# Reading a minibinder's interface with a CHCH domain-containing protein

The starting design is a helical minibinder of 73 residues, set against a CHCH domain-containing protein from Streptophyta. All structures and binding changes described here come from computation, not laboratory measurement.

Target sequence: MSSTVDAAGEPIPTSAVLMAAAKHITQRCRAENVAFIKCKKKDANPEKCLDKGRQVTSCVLNLLKELHQKCPKEMDAYAGCMNYYTNEFDLCRKEQEAFEKASLLSK

Starting design: NSEIKEFLEKSIDKIESKEEIKKLAKELMSKVSKADLSRDEKISLMSLIGAAPFAKSVEEAIEILKNIKEFFN

The predicted pose of the binder on its target:
């Protein structure tokens, strides 16, 4: 299935969905990602970094939900294209441009 | 997880272009999505992998990939 949400409307963070929203996630959630990676680097014990991992997941899922609420057709189209072509960016440029315009992504 | 670390070690040194970054991101994304990792770990790693093709330079993309590699120390 290439849908970006499940039957309950909650975001499904597949590789295609995460690749489609990668620029947005970088702008909003990079600090959480960096903190989690640094924690994992310092301590192999997964219990020590559980809170930081949950912070990443919360930030990403909240962002994906906001994006789907704002531009569901464009998000589904871009993520669907990326899923079909196995994350081949150059084959999904039209969908990428539409999603980035609809989501008001700068640059 | 040792497969992913070895893949990155062999791949990062060969990168000279954004096209190689895009190809590596596709392969790495597939490997991470199938790996025995927690949900939080997969979301974090896949988000970083997705950022690499959009980095402002090849050097920034390599930095992102090195951070991913260090996850598997």
């Amino acid at each position: 299935m290439s849908s970006t949400v499940d039957a309950a409307g909650e975001p499904i963070p597949t590789s295609a969905v995460l690749m489609a929203a990668a620029k947005h996630i970088t702008q909003r959630c990079r600090a959480e990602n960096v903190a989690f990676i640094k924690c994992k680097k310092k301590d192999a014990n997964p219990e020590k970094c559980l809170d930081k991992g949950r912070q990443v997941t919360s930030c990403v899922l909240n962002l994906l939900k906001e994006l789907h609420q704002k531009c569901p057709k464009e998000m589904d189209a871009y993520a669907g294209c990326m899923n079909y072509y196995t994350n081949e960016f150059d084959l999904c440029r039209k969908e990428q441009e539409a999603f980035e315009k609809a989501s008001l992504l700068s640059k | 997880n040792s497969e992913i670390k070895e893949f990155l070690e062999k791949s990062i040194d060969k990168i000279e272009s954004k096209e190689e970054i895009k190809k590596l991101a596709k392969e790495l994304m597939s490997k991470v999505s199938k790996a025995d990792l927690s949900r939080d770990e997969k979301i974090s790693l896949m988000s970083l992998i997705g950022a690499a093709p959009f980095a402002k330079s090849v050097e920034e993309a390599i930095e992102i990939l090195k951070n991913i590699k260090e996850f598997f120390n």

The binder's third helix forms the middle of the interface, with Ile43 against target Pro13, Thr57 and Val60, Ser44 hydrogen-bonded to target Asn33, and Glu41 paired with target Lys40. Helix 2 lies along the target loop around Phe89, while helix 4 meets target Ile37, Lys40 and Lys41.

Each trial makes replacements in the best design so far, called the template. Residues belong to the binder unless marked as the target's.

## Trial 1: Asp40Gln and Ile43Thr

Q: What happens when helix 3 takes Asp40Gln and Ile43Thr together?

A: Predicted affinity is lower, so the template stays. Gln40 reaches target Phe36 but lacks the aspartate's hydrogen bond to target Thr57. The smaller, more polar Thr43 keeps target Val60 while letting go of Pro13 and Thr57. Either loss could be responsible.

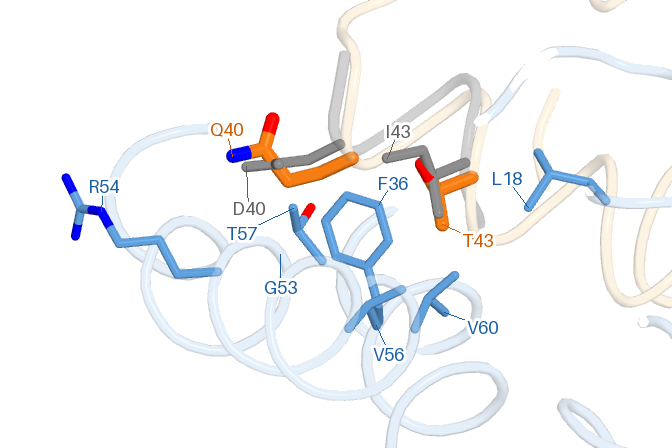
Asp40Gln and Ile43Thr, with old side chains in gray, new ones in orange, and target residues including Phe36, Thr57 and Val60 in blue. Throughout, dashed lines are the polar contacts of just the one model drawn; a bond that most other predictions lack is treated as absent in the text.

## Trial 2: Lys22Asn

Q: How does the design respond to Lys22Asn in helix 2?

A: Computed binding is about the same, and the template keeps lysine. Asparagine still rests on target Phe89 but gives up the salt bridge to target Asp90. An unfavorable approach between Glu19 and that aspartate also disappears, which may offset the loss.

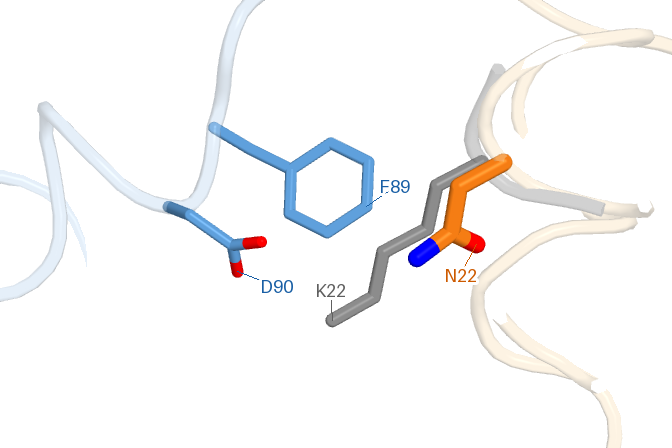
Lys22Asn beside target Phe89 and Asp90.

## Trial 3: Arg39Gly and Glu41Leu

Q: Arg39Gly and Glu41Leu remove two charges from helix 3. What follows?

A: The pair scores below the template. Arg39 only grazes target Pro13 and Leu61, whereas Glu41 lies against target Phe36 and forms a salt bridge with target Lys40. Neither new residue holds a steady contact, and Ser44 loses its hydrogen bond to target Asn33. The glutamate seems the greater loss, though this trial cannot separate them.

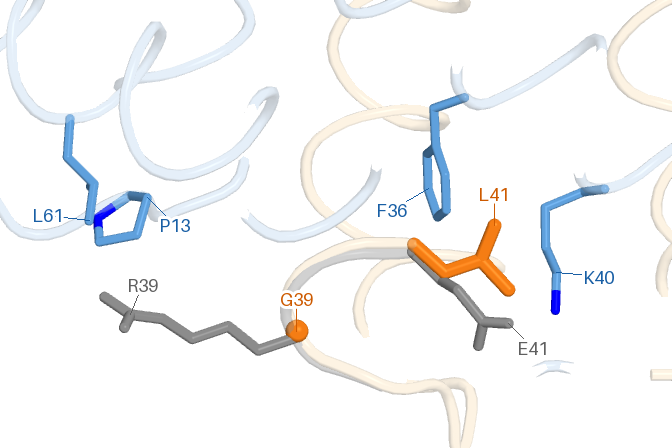
Arg39Gly and Glu41Leu with target Pro13, Phe36, Lys40 and Leu61.

## Trial 4: Lys26Arg and Pro53Ala

Q: What comes of Lys26Arg in helix 2 with Pro53Ala in helix 3?

A: Computed binding goes up, and this becomes the template. Arginine preserves lysine's contacts with target Asn87 and Glu88, salt bridge included, and its broad guanidinium group adds a hydrogen bond to the backbone of target Thr86. Alanine touches target Phe89 as proline does and may suit the helix better. Either replacement could supply the gain.

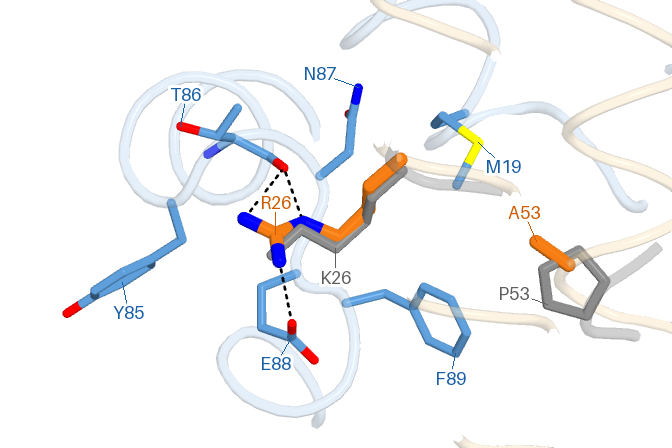
Lys26Arg and Pro53Ala near target Thr86, Asn87, Glu88 and Phe89.

## Trial 5: Arg39Leu and Ile43Trp

Q: How does helix 3 fare with Arg39Leu and Ile43Trp?

A: Predicted affinity is far lower, and neither is kept. Leu39 loses arginine's faint contacts, while Trp43 retains isoleucine's partners and adds target Leu18 and Leu61. The added contacts do not explain the fall; perhaps the large indole ring fits awkwardly where isoleucine sits comfortably.

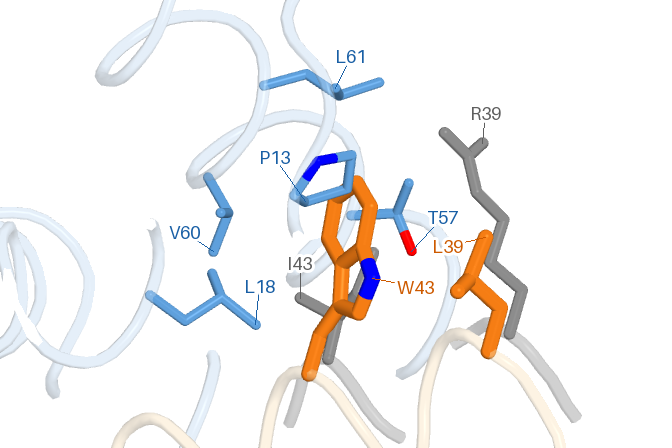
Arg39Leu and Ile43Trp among target Pro13, Leu18, Val60 and Leu61.

## Trial 6: Ile43Met and Ser44Met

Q: What do two neighboring methionines, Ile43Met and Ser44Met, do?

A: The modelled interface deteriorates sharply. Both reach further, Met43 to target Leu18 and Leu61, and Met44 to target Ile37 and Val56. However, serine's hydrogen bond to target Asn33 is gone, and Leu48 and Phe54 each lose a packing partner. Extra bulk may unsettle the helix's fit.

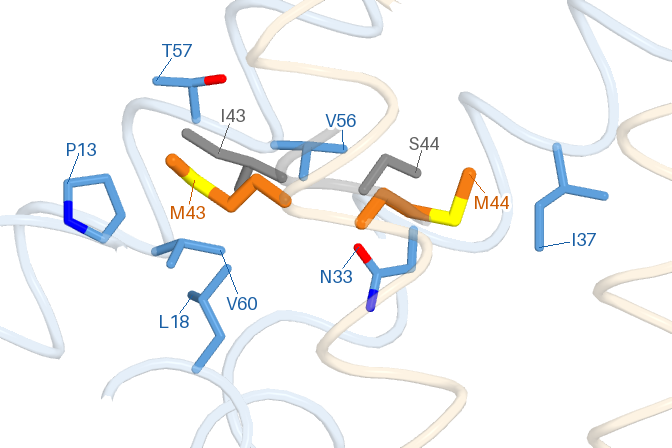
Ile43Met and Ser44Met with target Leu18, Asn33, Ile37 and Val56.

## Trial 7: Ser47Met

Q: And what does Ser47Met do, one turn further along helix 3?

A: Predicted affinity is higher, and Met47 joins the template. Serine only brushes the target here, whereas methionine settles against target Ile25, Cys29, Asn33 and Val60, probably filling a largely nonpolar hollow. Helix 2 also gains loop contacts: Ala25 and Arg26 meet target Phe89, and Arg26 hydrogen-bonds to the backbone of target Asn87.

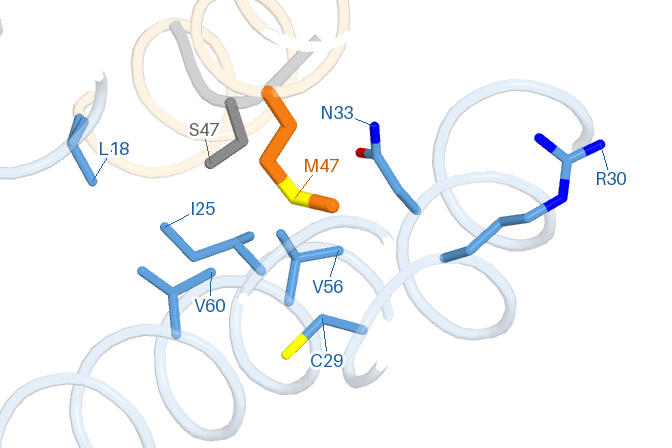
Ser47Met among target Ile25, Cys29, Asn33 and Val60.

## Trial 8: Arg39Gln and Ser44Asn

Q: Arg39Gln and Ser44Asn bring in two amides. Which way does the prediction move?

A: Computed binding goes down. Position 39 remains at the fringe. Asn44 keeps target Phe36 and adds Val56, but lacks serine's hydrogen bonds to target Asn33, suggesting that polarity alone cannot substitute for a small, well-placed hydroxyl.

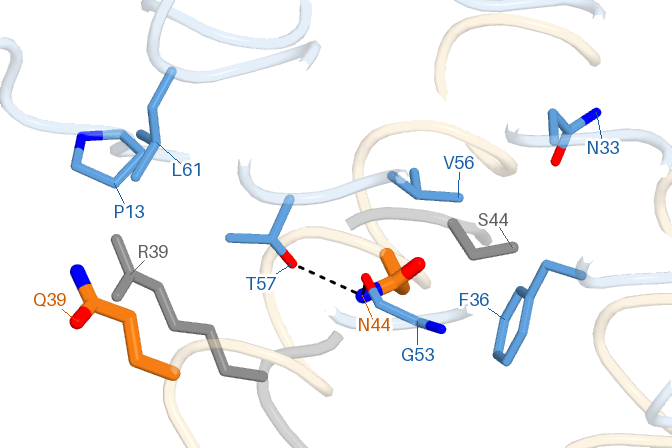
Arg39Gln and Ser44Asn near target Pro13, Asn33, Phe36 and Val56.

## Trial 9: Asp40Gln and Met47Lys

Q: What is the effect of combining Asp40Gln with Met47Lys?

A: The design scores far below the template. Gln40 forfeits hydrogen bonds to target Thr57 and the backbone of target Arg54. Lys47 still meets target Ile25 and Asn33 but leaves Cys29 and Val60. A charge in this nonpolar hollow is probably costly, although its share is not isolated.

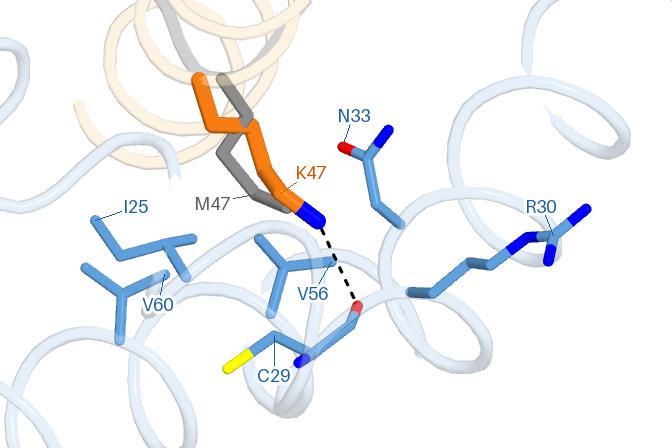
Met47Lys with target Ile25, Cys29, Asn33 and Val60.

## Trial 10: Leu48Tyr and Ala51Thr

Q: Leu48Tyr and Ala51Thr add two hydroxyls to helix 3. How do they fare?

A: They are predicted to impair binding severely. Tyr48 keeps leucine's contact with target Ile37 and adds Asn33, while Thr51 turns a glancing contact with target Thr26 into a hydrogen bond. Nothing local explains the drop, but helix 2 loses the loop contacts that arrived with Met47, so the binder may have shifted.

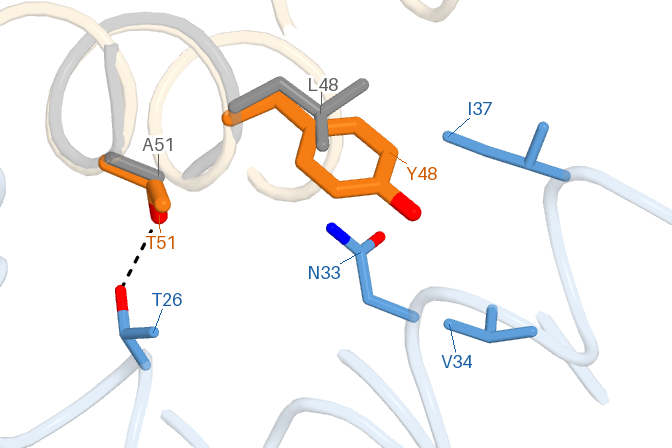
Leu48Tyr and Ala51Thr beside target Thr26, Asn33 and Ile37.

## Trial 11: Glu70Asp

Q: What does Glu70Asp, a shorter acid in helix 4, change?

A: Predicted affinity holds roughly level, and Glu70 stays. Glutamate forms a salt bridge with target Lys41, which aspartate scarcely reaches. That pairing apparently contributes little.

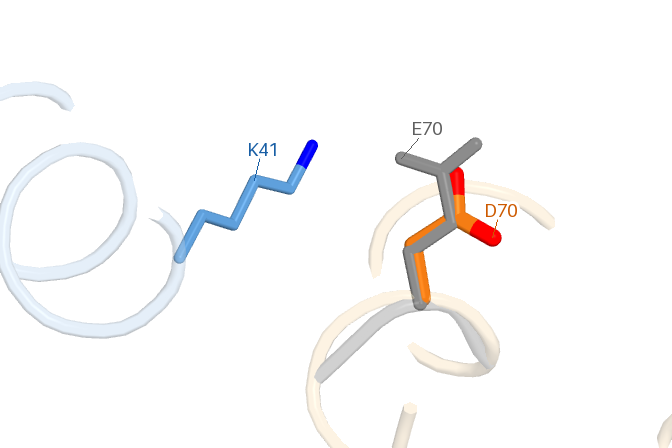
Glu70Asp next to target Lys41.

## Trial 12: Glu41Gln

Q: What about Glu41Gln, which exchanges an acid for its amide?

A: The modelled interface deteriorates. Glutamine still leans on target Phe36 but loses both packing and the salt bridge with target Lys40, and helix 2 sheds some loop contacts. Since the two side chains are similar in size, the charge probably matters.

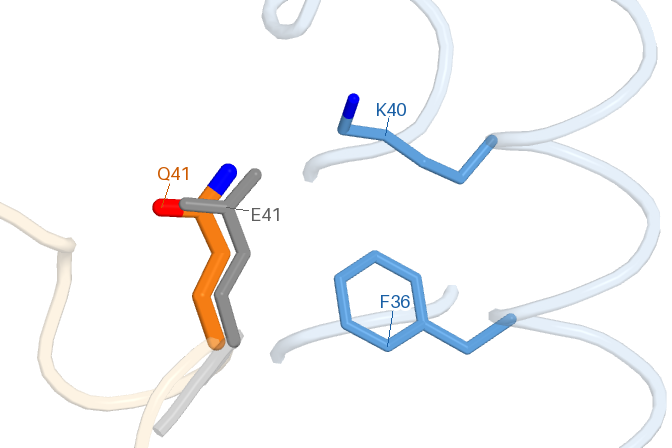
Glu41Gln with target Phe36 and Lys40.

## Trial 13: Leu48Tyr and Glu70Tyr

Q: Where do two tyrosines, Leu48Tyr and Glu70Tyr, leave the design?

A: It scores below the template. Tyr48 adds packing and a backbone hydrogen bond at target Asn33, while Tyr70 touches target Lys41 without a salt bridge. Trial 11 suggests that bridge is dispensable, so suspicion falls on tyrosine's bulk. Both designs carrying Tyr48 lose the same helix 2 loop contacts, though neither tests it alone.

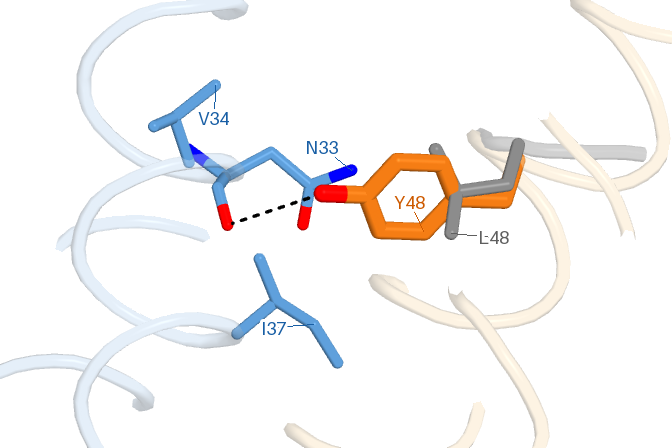
Leu48Tyr near target Asn33, Val34 and Ile37.

## Trial 14: Glu41Arg

Q: Glu41Arg reverses a charge in helix 3. What results?

A: Computed binding goes down steeply. Arginine loses the packing on target Phe36 and puts a positive charge near target Lys40, replacing attraction with likely repulsion. The order of glutamate, then glutamine, then arginine supports a preference for negative charge here.

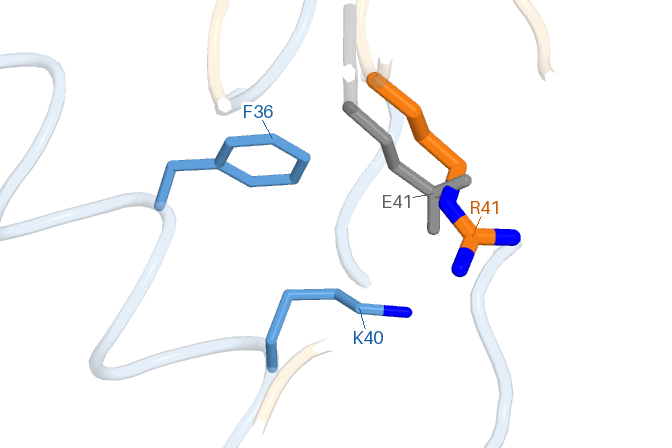
Glu41Arg beside target Phe36 and Lys40.

## Trial 15: Ala25Asp and Ala53Leu

Q: What happens when two alanines grow, through Ala25Asp in helix 2 and Ala53Leu in helix 3?

A: Predicted affinity is lower. Both alanines touch target Phe89; leucine maintains that contact, but aspartate has no steady partner. Arg26 also loses contacts with target Asn87 and Glu88. A carboxylate may be unwelcome beside this aromatic, acidic loop, or leucine may crowd it.

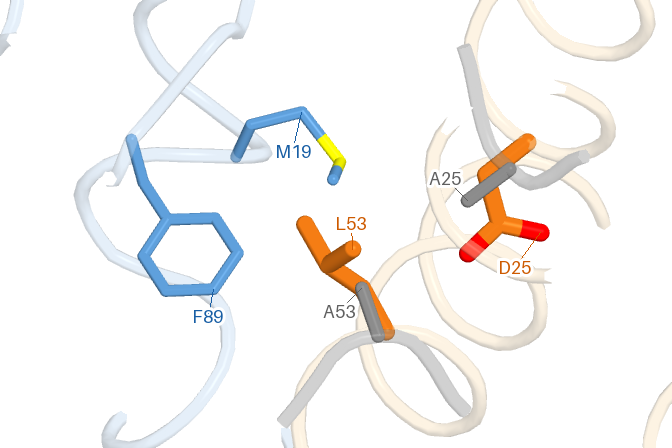
Ala25Asp and Ala53Leu with target Met19 and Phe89.

## Trial 16: Leu8Ala and Ala51Glu

Q: How does Leu8Ala in helix 1 combine with Ala51Glu in helix 3?

A: The pair is predicted to improve binding, and both enter the template. Where Ala51 hardly reaches target Thr26, glutamate lies against it and forms a salt bridge with target Arg30, although Asn67 loses a hydrogen bond to target Lys41. Position 8 has no steady target contact either way, so Glu51 is the likelier contributor, but that remains an inference.

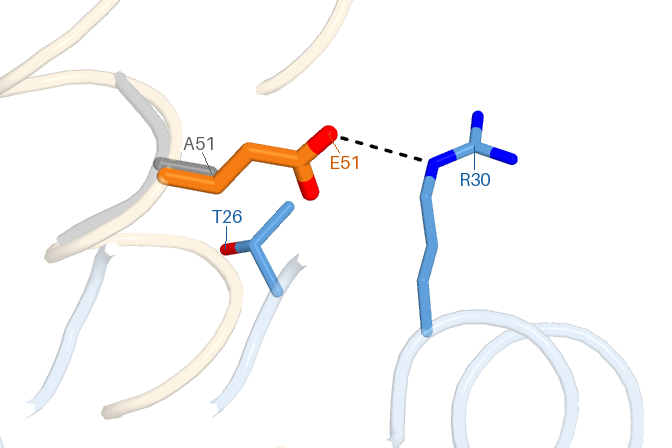
Ala51Glu near target Thr26 and Arg30.

## Trial 17: Ser44Tyr

Q: Ser44Tyr moves a hydroxyl onto an aromatic ring. With what result?

A: Computed binding goes down. Tyrosine touches target Asn33 and Phe36, but serine's hydrogen bonds to that asparagine vanish, along with some helix 2 loop contacts. Methionine and asparagine also lose hydrogen bonding here, which suggests that serine's short reach suits the site.

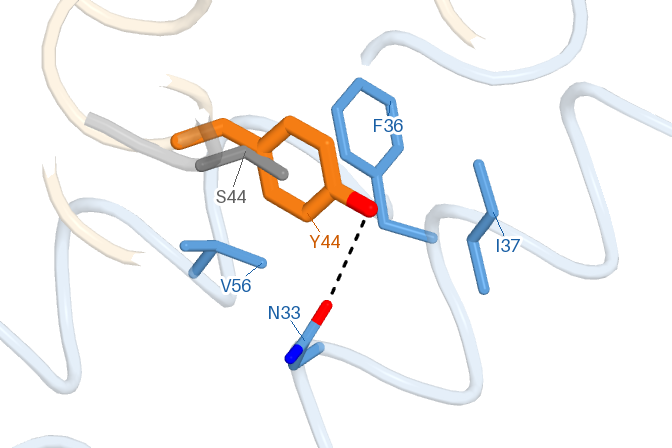
Ser44Tyr among target Asn33, Phe36, Ile37 and Val56.

## Trial 18: Arg39His

Q: What does Arg39His do by itself?

A: It scores about level with the template, which keeps arginine. Arginine skims target Pro13 and Leu61, and histidine skims target Pro13 and Thr57. This suggests that the earlier setbacks involving position 39 owe more to the accompanying replacements.

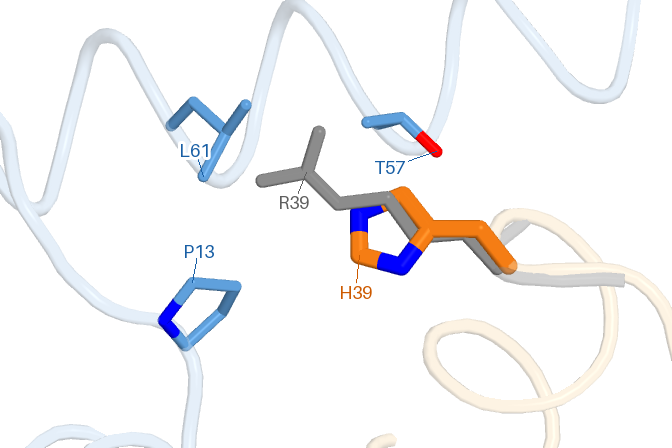
Arg39His with target Pro13, Thr57 and Leu61.

## The resulting design

The best design is the template from trial 16, carrying Leu8Ala, Lys26Arg, Ser47Met, Ala51Glu and Pro53Ala. Its predicted affinity is far higher than the starting design's, and its interface is modelled with confidence.

Final sequence: NSEIKEFAEKSIDKIESKEEIKKLARELMSKVSKADLSRDEKISLMMLIGEAAFAKSVEEAIEILKNIKEFFN

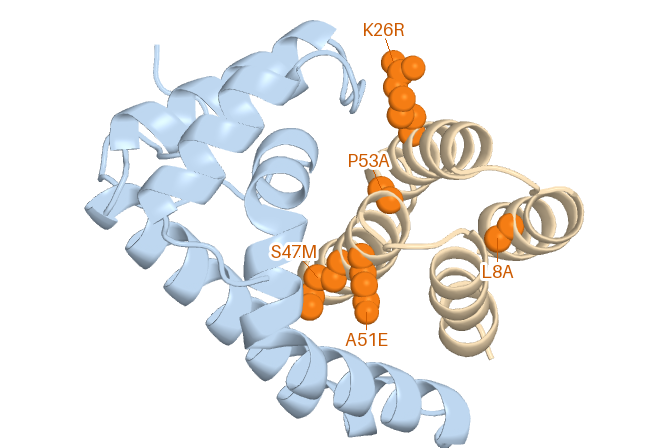
The whole final complex, with the target in pale blue, the binder in pale orange, and side chains that differ from the start as orange spheres.

## What this target wants from a binder

The predictions favor a helix 3 with a closely fitted nonpolar center: flexible Met47 against target Ile25, Cys29 and Val60, and probably a medium-sized Ile43, although that position changes only in pairs. Alongside, they favor small Ser44 hydrogen-bonding to target Asn33 and acidic Glu41 facing target Lys40. Paired trials also support Asp40 at target Thr57 and Glu51 at target Arg30. At the target loop around Phe89, the favored combination is Arg26, bonding to the backbone, with compact alanines at 25 and 53.

Positions 22, 39 and 70 each tolerate the single replacement tried. The predictions disfavor neutral or positive residues at 41 and larger ones at 44 and, less certainly, lysine at 47, aspartate at 25, glutamine at 40 and extra bulk at 43 or 48. Touching more of the target is not enough: the favored designs fill space or add polar partners while preserving the central hydrogen bonds and charge pairing.